Interviewer: The target is eL20, a protein of the large ribosomal subunit from TACK group archaea, and the binder is a nanobody. Both are numbered sequentially, without antibody numbering.

Target: MEVKEFLVEGEVRLKDGWKKFKVKRRGIKEEDVKEKVYSDMGGRFKVKRSAVKIYKVQALEGEEVVEDAA

Starting binder: QVQLVESGGGSVQAGGSLRLSCAASGRTSSIKAMAWFRQAPGKERENVAVIDYVFDFSYYAESVKGRFTISRDNAKNTVYLQMNSLKPEDTAVYYCAATVRGDAPLFDPDEADYWGQGTQVTVSS

Predicted starting complex, target first:
């Protein structure tokens, strides 16, 4: 099993409205990373899962750092 | 240990602007959020704005939405509060706060681990 970095985009509902977020999280698969974001949001902001919308989860296969093409 | 030092307070006419700064020093890499609170005479200290480091967004009290902007400069470990369209009701001592706890979004004063000494903002009509 291989740990990957994922880019997670979404919104969370707080008292002053919806807040967009775009964060990187490490995990094995998309479902694991989504659950981690839901759990972090609930623990940090005391919000229900329905207050969190995840629009996009994208595995970063190592963003290509093109320093010198070889 | 984190130390917070506020600056930028002063007196301004209603409708004016001020920019507060909060410089953090010490073990700043552990900070999970920073916030501005304010306390007017005879009132409780209240949240003004929060910048969350875990999810990288900002929160504003309803009374300051659209007028105040919180921002940060990570290279300087400094958080700013740009205050526009100031009103006499904004007169208070403004405090910078930081938390290092992952379950503390810093919406309430009890969630702050560190406080600055405060800077006075006075808005005259």
């Amino acid at each position: 099993m291989e740990v990957k970095e994922f880019l997670v985009e979404g919104e969370v509902r707080l008292k002053d409205g919806w807040k967009k977020f775009k964060v990187k999280r490490r995990g094995i698969k998309e479902e694991d990373v989504k659950e981690k974001v839901y759990s972090d949001m609930g623990g940090r902001f005391k919000v229900k899962r329905s207050a969190v919308k995840i629009y996009k989860v994208q595995a970063l296969e190592g963003e290509e750092v093109v320093e010198d093409a070889a | 240990q984190v130390q917070l030092v506020e600056s930028g307070g002063g007196s301004v006419q209603a409708g004016g602007s001020l920019r507060l700064s909060c410089a953090a020093s010490g073990r700043t890499s552990s900070i999970k959020a920073m916030a501005w609170f304010r306390q007017a005479p005879g009132k409780e200290r209240e949240n003004v704005a929060v910048i969350d480091y875990v999810f990288d967004f900002s929160y504003y009290a309803e009374s300051v939405k659209g007028r105040f902007t919180i921002s940060r400069d990570n290279a300087k470990n400094t958080v700013y509060l740009q205050m526009n369209s100031l009103k006499p009701e904004d007169t208070a001592v403004y405090y910078c706060a930081a938390t290092v706890r992952g379950d503390a979004p810093l919406f309430d004063p009890d969630e702050a681990d560190y406080w600055g000494q405060g800077t006075q903002v006075t808005v005259s009509s």

Where is the site?

Designer: It spans a target helix carrying D40, M41, R44 and F45, strand residues including V12, K19, F21 and V23, and a loop with L14, K15 and D16. All structures and outcomes here are computed predictions, not measurements. Each round is compared with the baseline, the best design so far.

Interviewer: The first change is F55L, in the binder's CDR2. F55 nestles against target F21, V23, D40, M41, R44 and F45. Is the binder predicted to be weaker?

Designer: Yes, far weaker, with no reliable pose. Leucine is still hydrophobic, so this pocket probably needs the ring's size and flat shape.

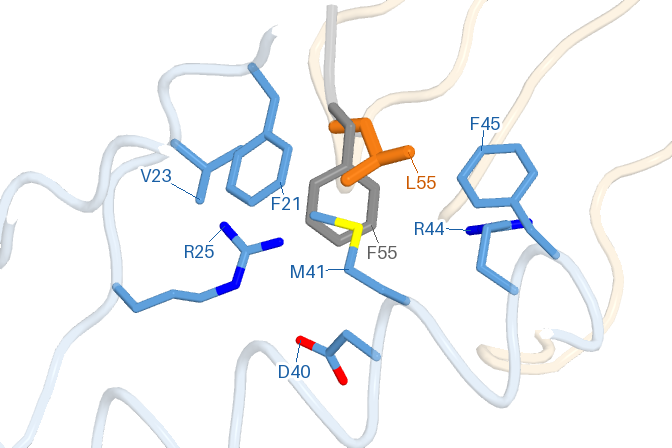
F55L beside target F21, M41 and F45, with the old side chain gray, the new one orange and target residues blue. In every panel, a dashed line is a polar contact in that particular model; the discussion ignores those that don't recur across predictions.

Interviewer: Binder F57, in CDR2, touches target V12, L14, K19 and F45, while F107 in CDR3 touches F45. Do F57Y and F107K reduce predicted binding?

Designer: Yes, sharply, and the binder cannot be placed confidently. A hydroxyl may suit that greasy patch poorly, or the lysine may repel nearby positive charges.

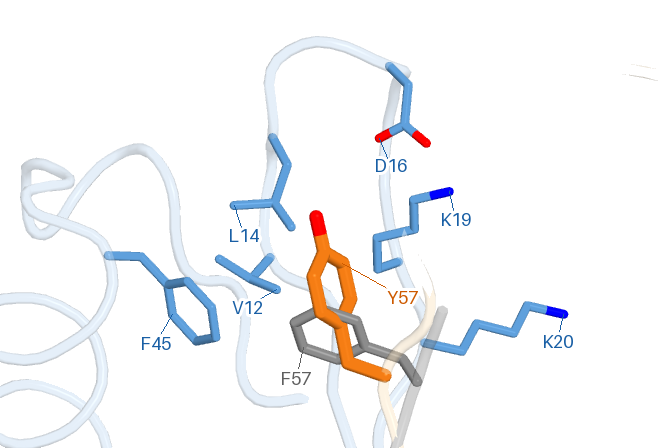
F57Y overlaid on the baseline pose, near target V12, L14 and F45.

Interviewer: F55H and F57D replace both of those CDR2 phenylalanines. Is affinity expected to increase?

Designer: No, a large decrease is expected, with no dependable pose. Polar side chains are probably costly to bury against these largely hydrophobic surfaces.

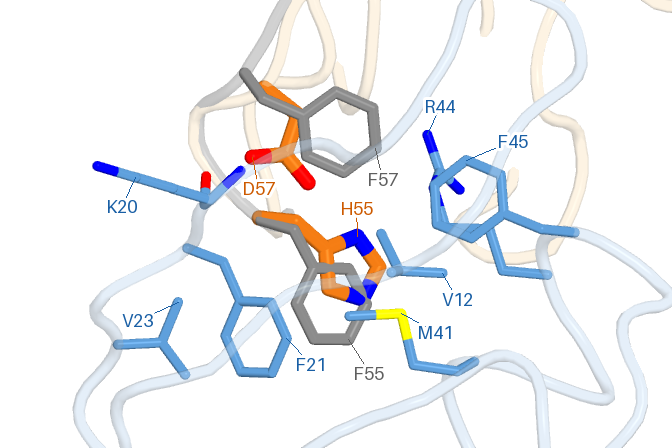
F55H and F57D overlaid on the baseline pose, near target V12, F21 and F45.

Interviewer: Binder Y59, in CDR2, rests on target K15 and D16. Does Y59D improve predicted recognition?

Designer: No, it worsens. The aspartate forms a salt bridge with target K19 but sits near the negative D16. Binder S58 and K65 lose their hydrogen bonds to K19 and D16, so repulsion may be unsettling this edge.

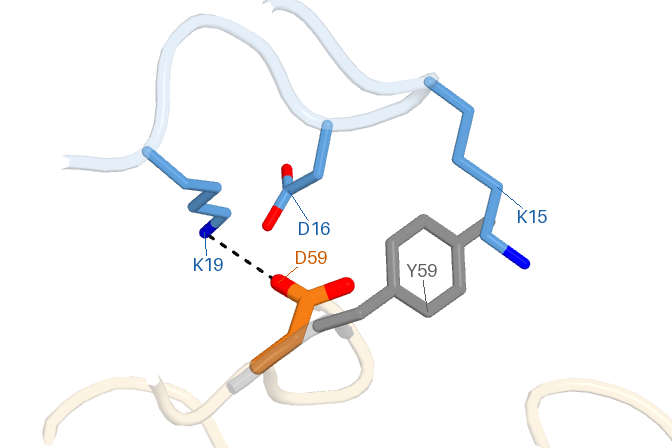
Y59D with target K15, D16 and K19.

Interviewer: In the binder's CDR3, G102 makes a backbone hydrogen bond with target R44, and F107 lies on F45. With G102E and F107D, is the target modelled as more firmly bound?

Designer: Yes, more firmly, and this becomes the baseline. E102 keeps the backbone bond, D107 just grazes target K15, and binder D52 and Y59 gain contact with F45 and L14, respectively. Negative charge may suit this basic site, though neither change can be credited alone.

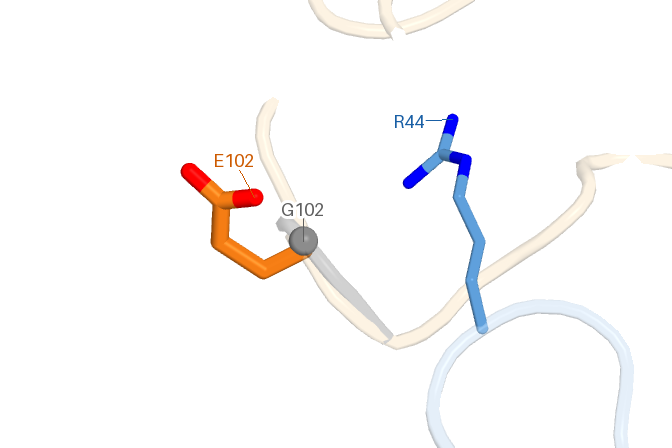
G102E beside target R44.

Interviewer: Binder D52, in CDR2, forms a salt bridge with target R44 and touches F45. D103, in CDR3, skims G43, R44 and K46. If built, would a variant with D52G and D103Y beat the baseline?

Designer: Probably not; it is predicted to fall far short, without a trustworthy pose. Losing the salt bridge is a plausible cause, but D103Y also removes a negative charge.

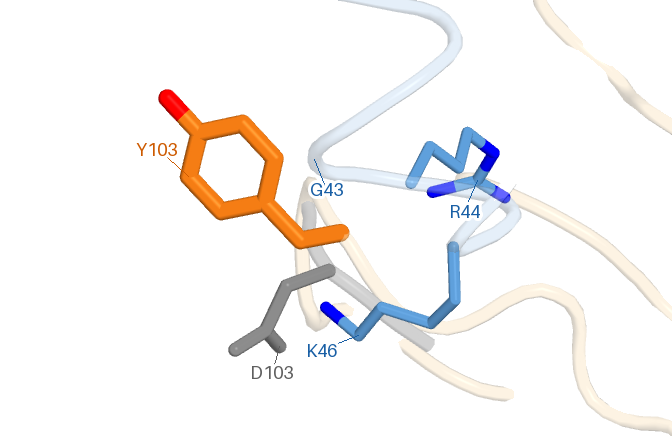
D103Y overlaid on the baseline pose, near target G43, R44 and K46.

Interviewer: Binder Y59 now touches target L14, K15 and F45, and E102 has its backbone bond to R44. Do Y59A and E102W make a weaker predicted binder?

Designer: Yes, much weaker. The tryptophan keeps that bond and leans on target D40 and R44, but the alanine hardly reaches the target. Binder F55 loses contact with F21, and R101 loses its bond to R44. The added packing apparently cannot offset the losses.

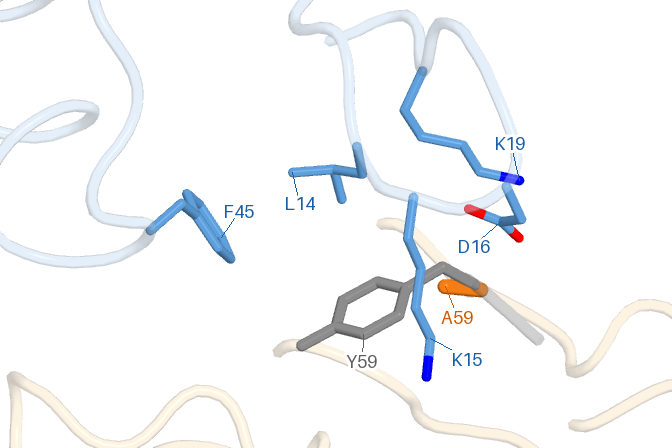
Y59A with target L14, K15 and F45.

Interviewer: Binder A33, in CDR1, brushes target R44, and F55 occupies its pocket. Do A33Y and F55W reduce modelled binding?

Designer: Yes, greatly, and no convincing pose emerges. Both add bulk near R44, so either could crowd the interface.

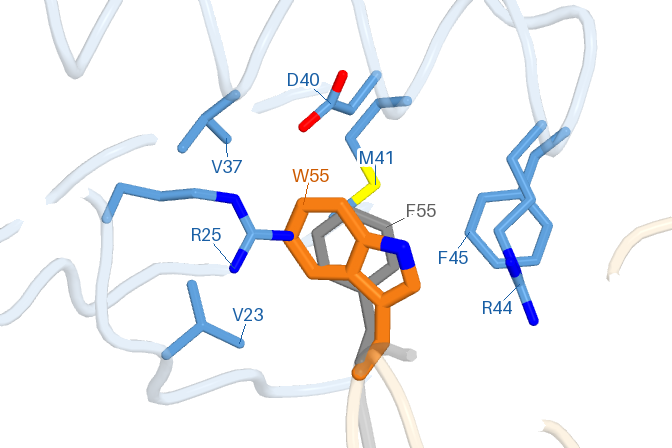
F55W with target V23, M41, R44 and F45.

Interviewer: Binder S58, in CDR2, has a backbone hydrogen bond with target K19, and P105 in CDR3 rests on F45. Are S58P and P105S expected to increase affinity?

Designer: Yes, an increase is expected, and both carry forward. P58 keeps the bond, S105 lightly touches target R44, and binder D52 now packs against R44 too. Proline may steady CDR2, or serine may let CDR3 settle.

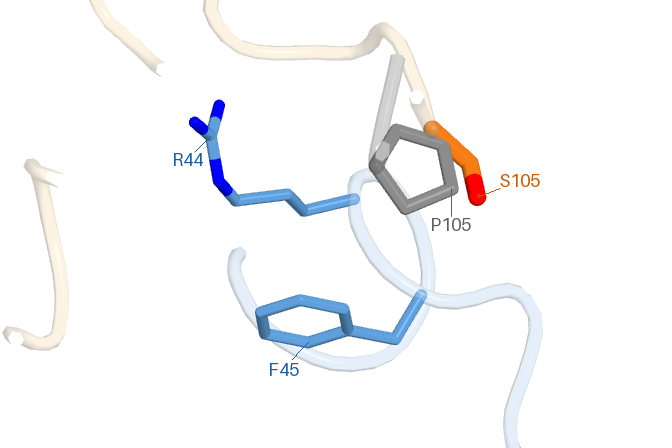
P105S with target R44 and F45.

Interviewer: Binder Y59 lies against target L14 and F45, with S105 at the edge of R44. Do Y59K and S105D improve computed recognition?

Designer: No, it worsens greatly, and the pose becomes uncertain. Losing the tyrosine ring would fit the earlier results at 59, though the aspartate may contribute.

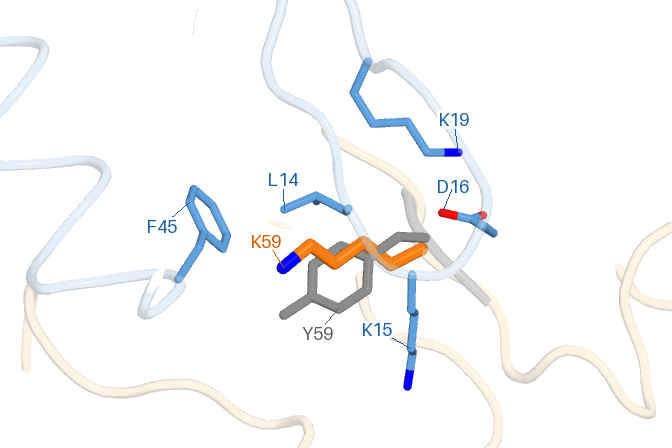
Y59K overlaid on the baseline pose, near target L14, K15 and F45.

Interviewer: Binder V54, in CDR2, sits against target R44. Does V54Y give a firmer predicted hold?

Designer: No, a much looser one, with no reliable pose. There is probably too little room beside R44 for a tyrosine.

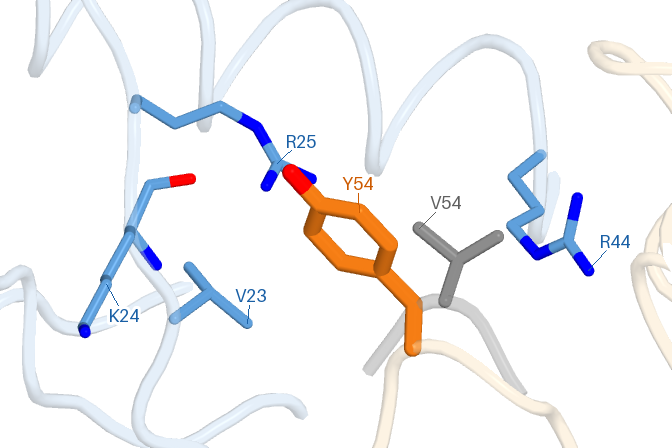
V54Y overlaid on the baseline pose, near target V23, R25 and R44.

Interviewer: V54A shrinks that same contact with R44, and Y59E replaces the ring on L14 and F45. Would this pair beat the baseline?

Designer: Probably not; the prediction falls far short and gives no clear placement. Both remove hydrophobic surface, and glutamate might repel target D16.

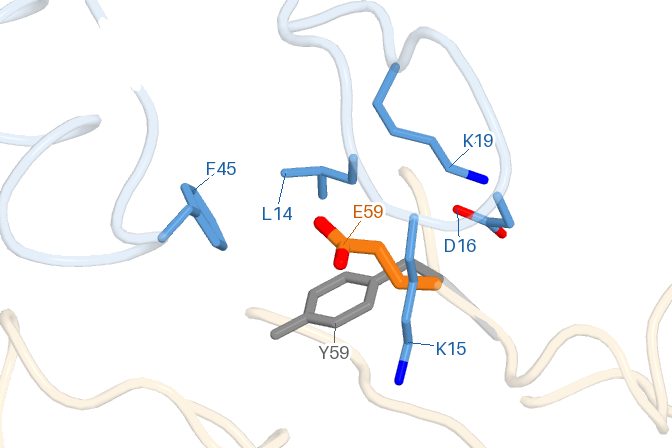
Y59E overlaid on the baseline pose, near target L14, D16 and F45.

Interviewer: Binder L106, in CDR3, has no consistent contact with the target. Is L106G predicted to weaken binding?

Designer: No, to strengthen it, making this the baseline. Glycine makes no steady contact either, but the neighboring S105 gains a hydrogen bond to the backbone of target R44. Extra flexibility may let the loop reach it.

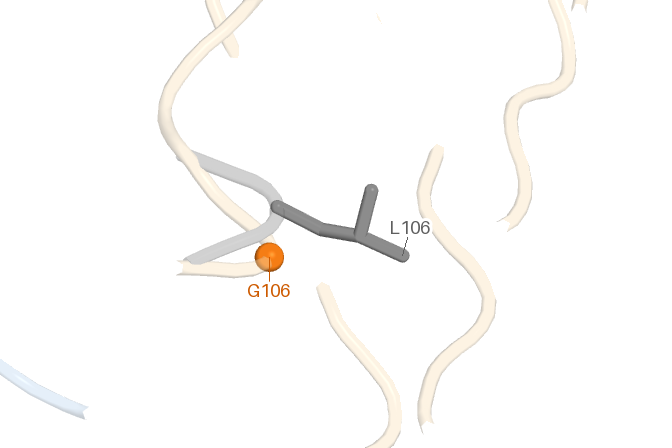
L106G, with no target residue close enough to draw.

Interviewer: In the binder's CDR3, E102 bonds to target R44 through its backbone, and A104 only grazes R44. Do E102V and A104E reduce predicted binding?

Designer: Yes, severely, leaving no credible pose. The contacts don't explain why, although net charge is unchanged, so placement of the charge or loop shape may matter.

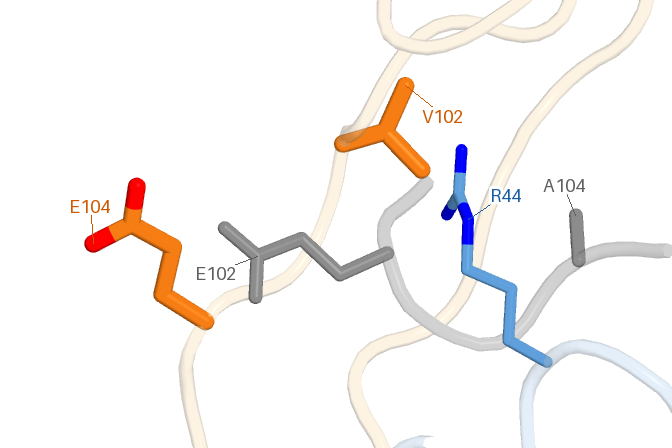
E102V and A104E overlaid on the baseline pose, beside target R44.

Interviewer: Binder K32, in CDR1, also makes a backbone hydrogen bond with target R44. Is K32W expected to increase affinity?

Designer: No, a large decrease is expected, and the binder finds no definite position. Tryptophan could in principle keep a backbone bond, so its bulk may be the problem.

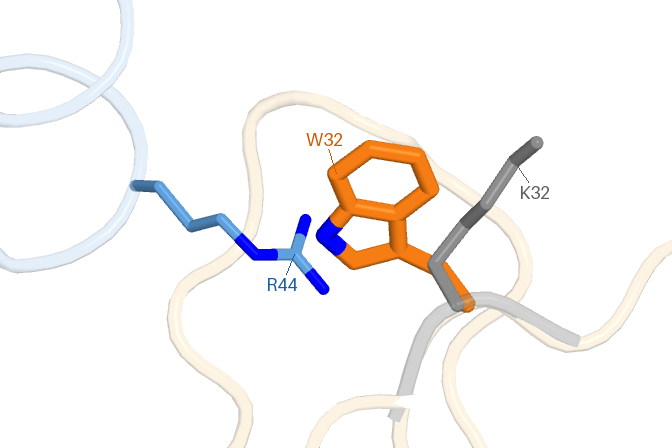
K32W overlaid on the baseline pose, beside target R44.

Interviewer: Binder V54 touches target R44, and D107 now forms a salt bridge with K15. Do V54I and D107Y improve predicted recognition?

Designer: No, it becomes far worse. Isoleucine still touches R44, and Y107 lies on target L14 and F45, but binder Y59 loses both of those contacts. The salt bridge goes, as does a hydrogen bond from binder framework residue N47 to K15. The new ring may be displacing Y59, though V54I could share the blame.

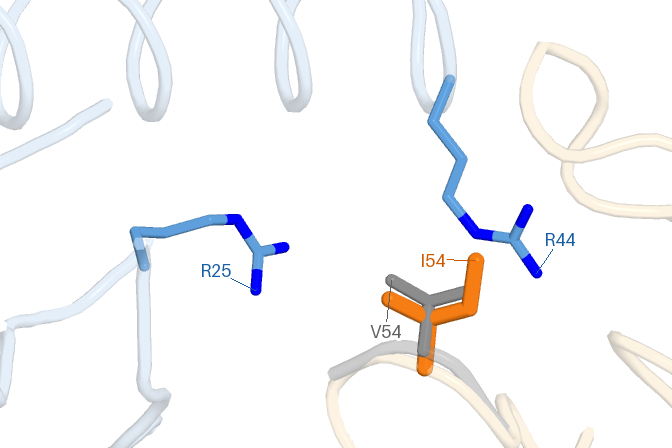
V54I with target R25 and R44.

Interviewer: Which design is best overall?

Designer: The one carrying S58P, G102E, P105S, L106G and F107D. It is predicted to bind far better than the start, with a confidently modelled interface.

Final binder: QVQLVESGGGSVQAGGSLRLSCAASGRTSSIKAMAWFRQAPGKERENVAVIDYVFDFPYYAESVKGRFTISRDNAKNTVYLQMNSLKPEDTAVYYCAATVREDASGDDPDEADYWGQGTQVTVSS

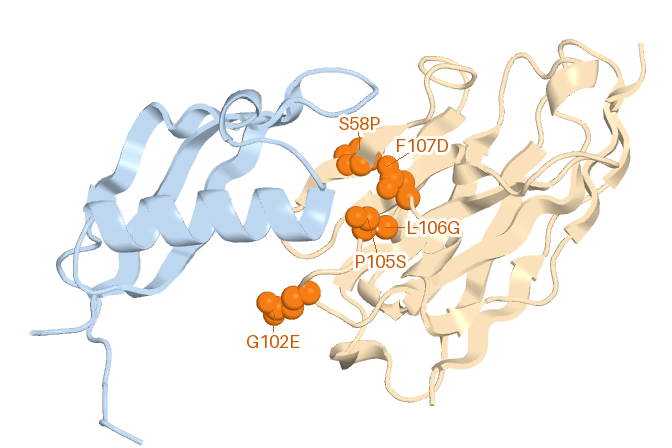
The final complex, with the target pale blue, the binder pale orange and changed side chains as orange spheres.

Interviewer: What does this target want from a binder?

Designer: The predictions favor a hydrophobic core from the binder's CDR2: phenylalanine at 55 in the pocket by target F21, V23, M41 and F45, phenylalanine at 57 over V12 and L14, and tyrosine at 59 against L14 and F45. The evidence is most direct for 55 and 59, each tested alone.

Target R44 is the polar hub. It takes a salt bridge from binder D52, packing from a compact V54, and hydrogen bonds from K32, E102 and S105, helped apparently by glycine at 106. At the edges, binder D107 pairs with target K15, P58 bonds to K19, and framework residues Y60 and K65 hold D16.

The predictions argue against replacing the CDR2 rings, putting bulky aromatics at 32 or 54, or placing an acid at 59. Negative charge appears useful where it meets R44 or K15, but not at the cost of the hydrophobic core.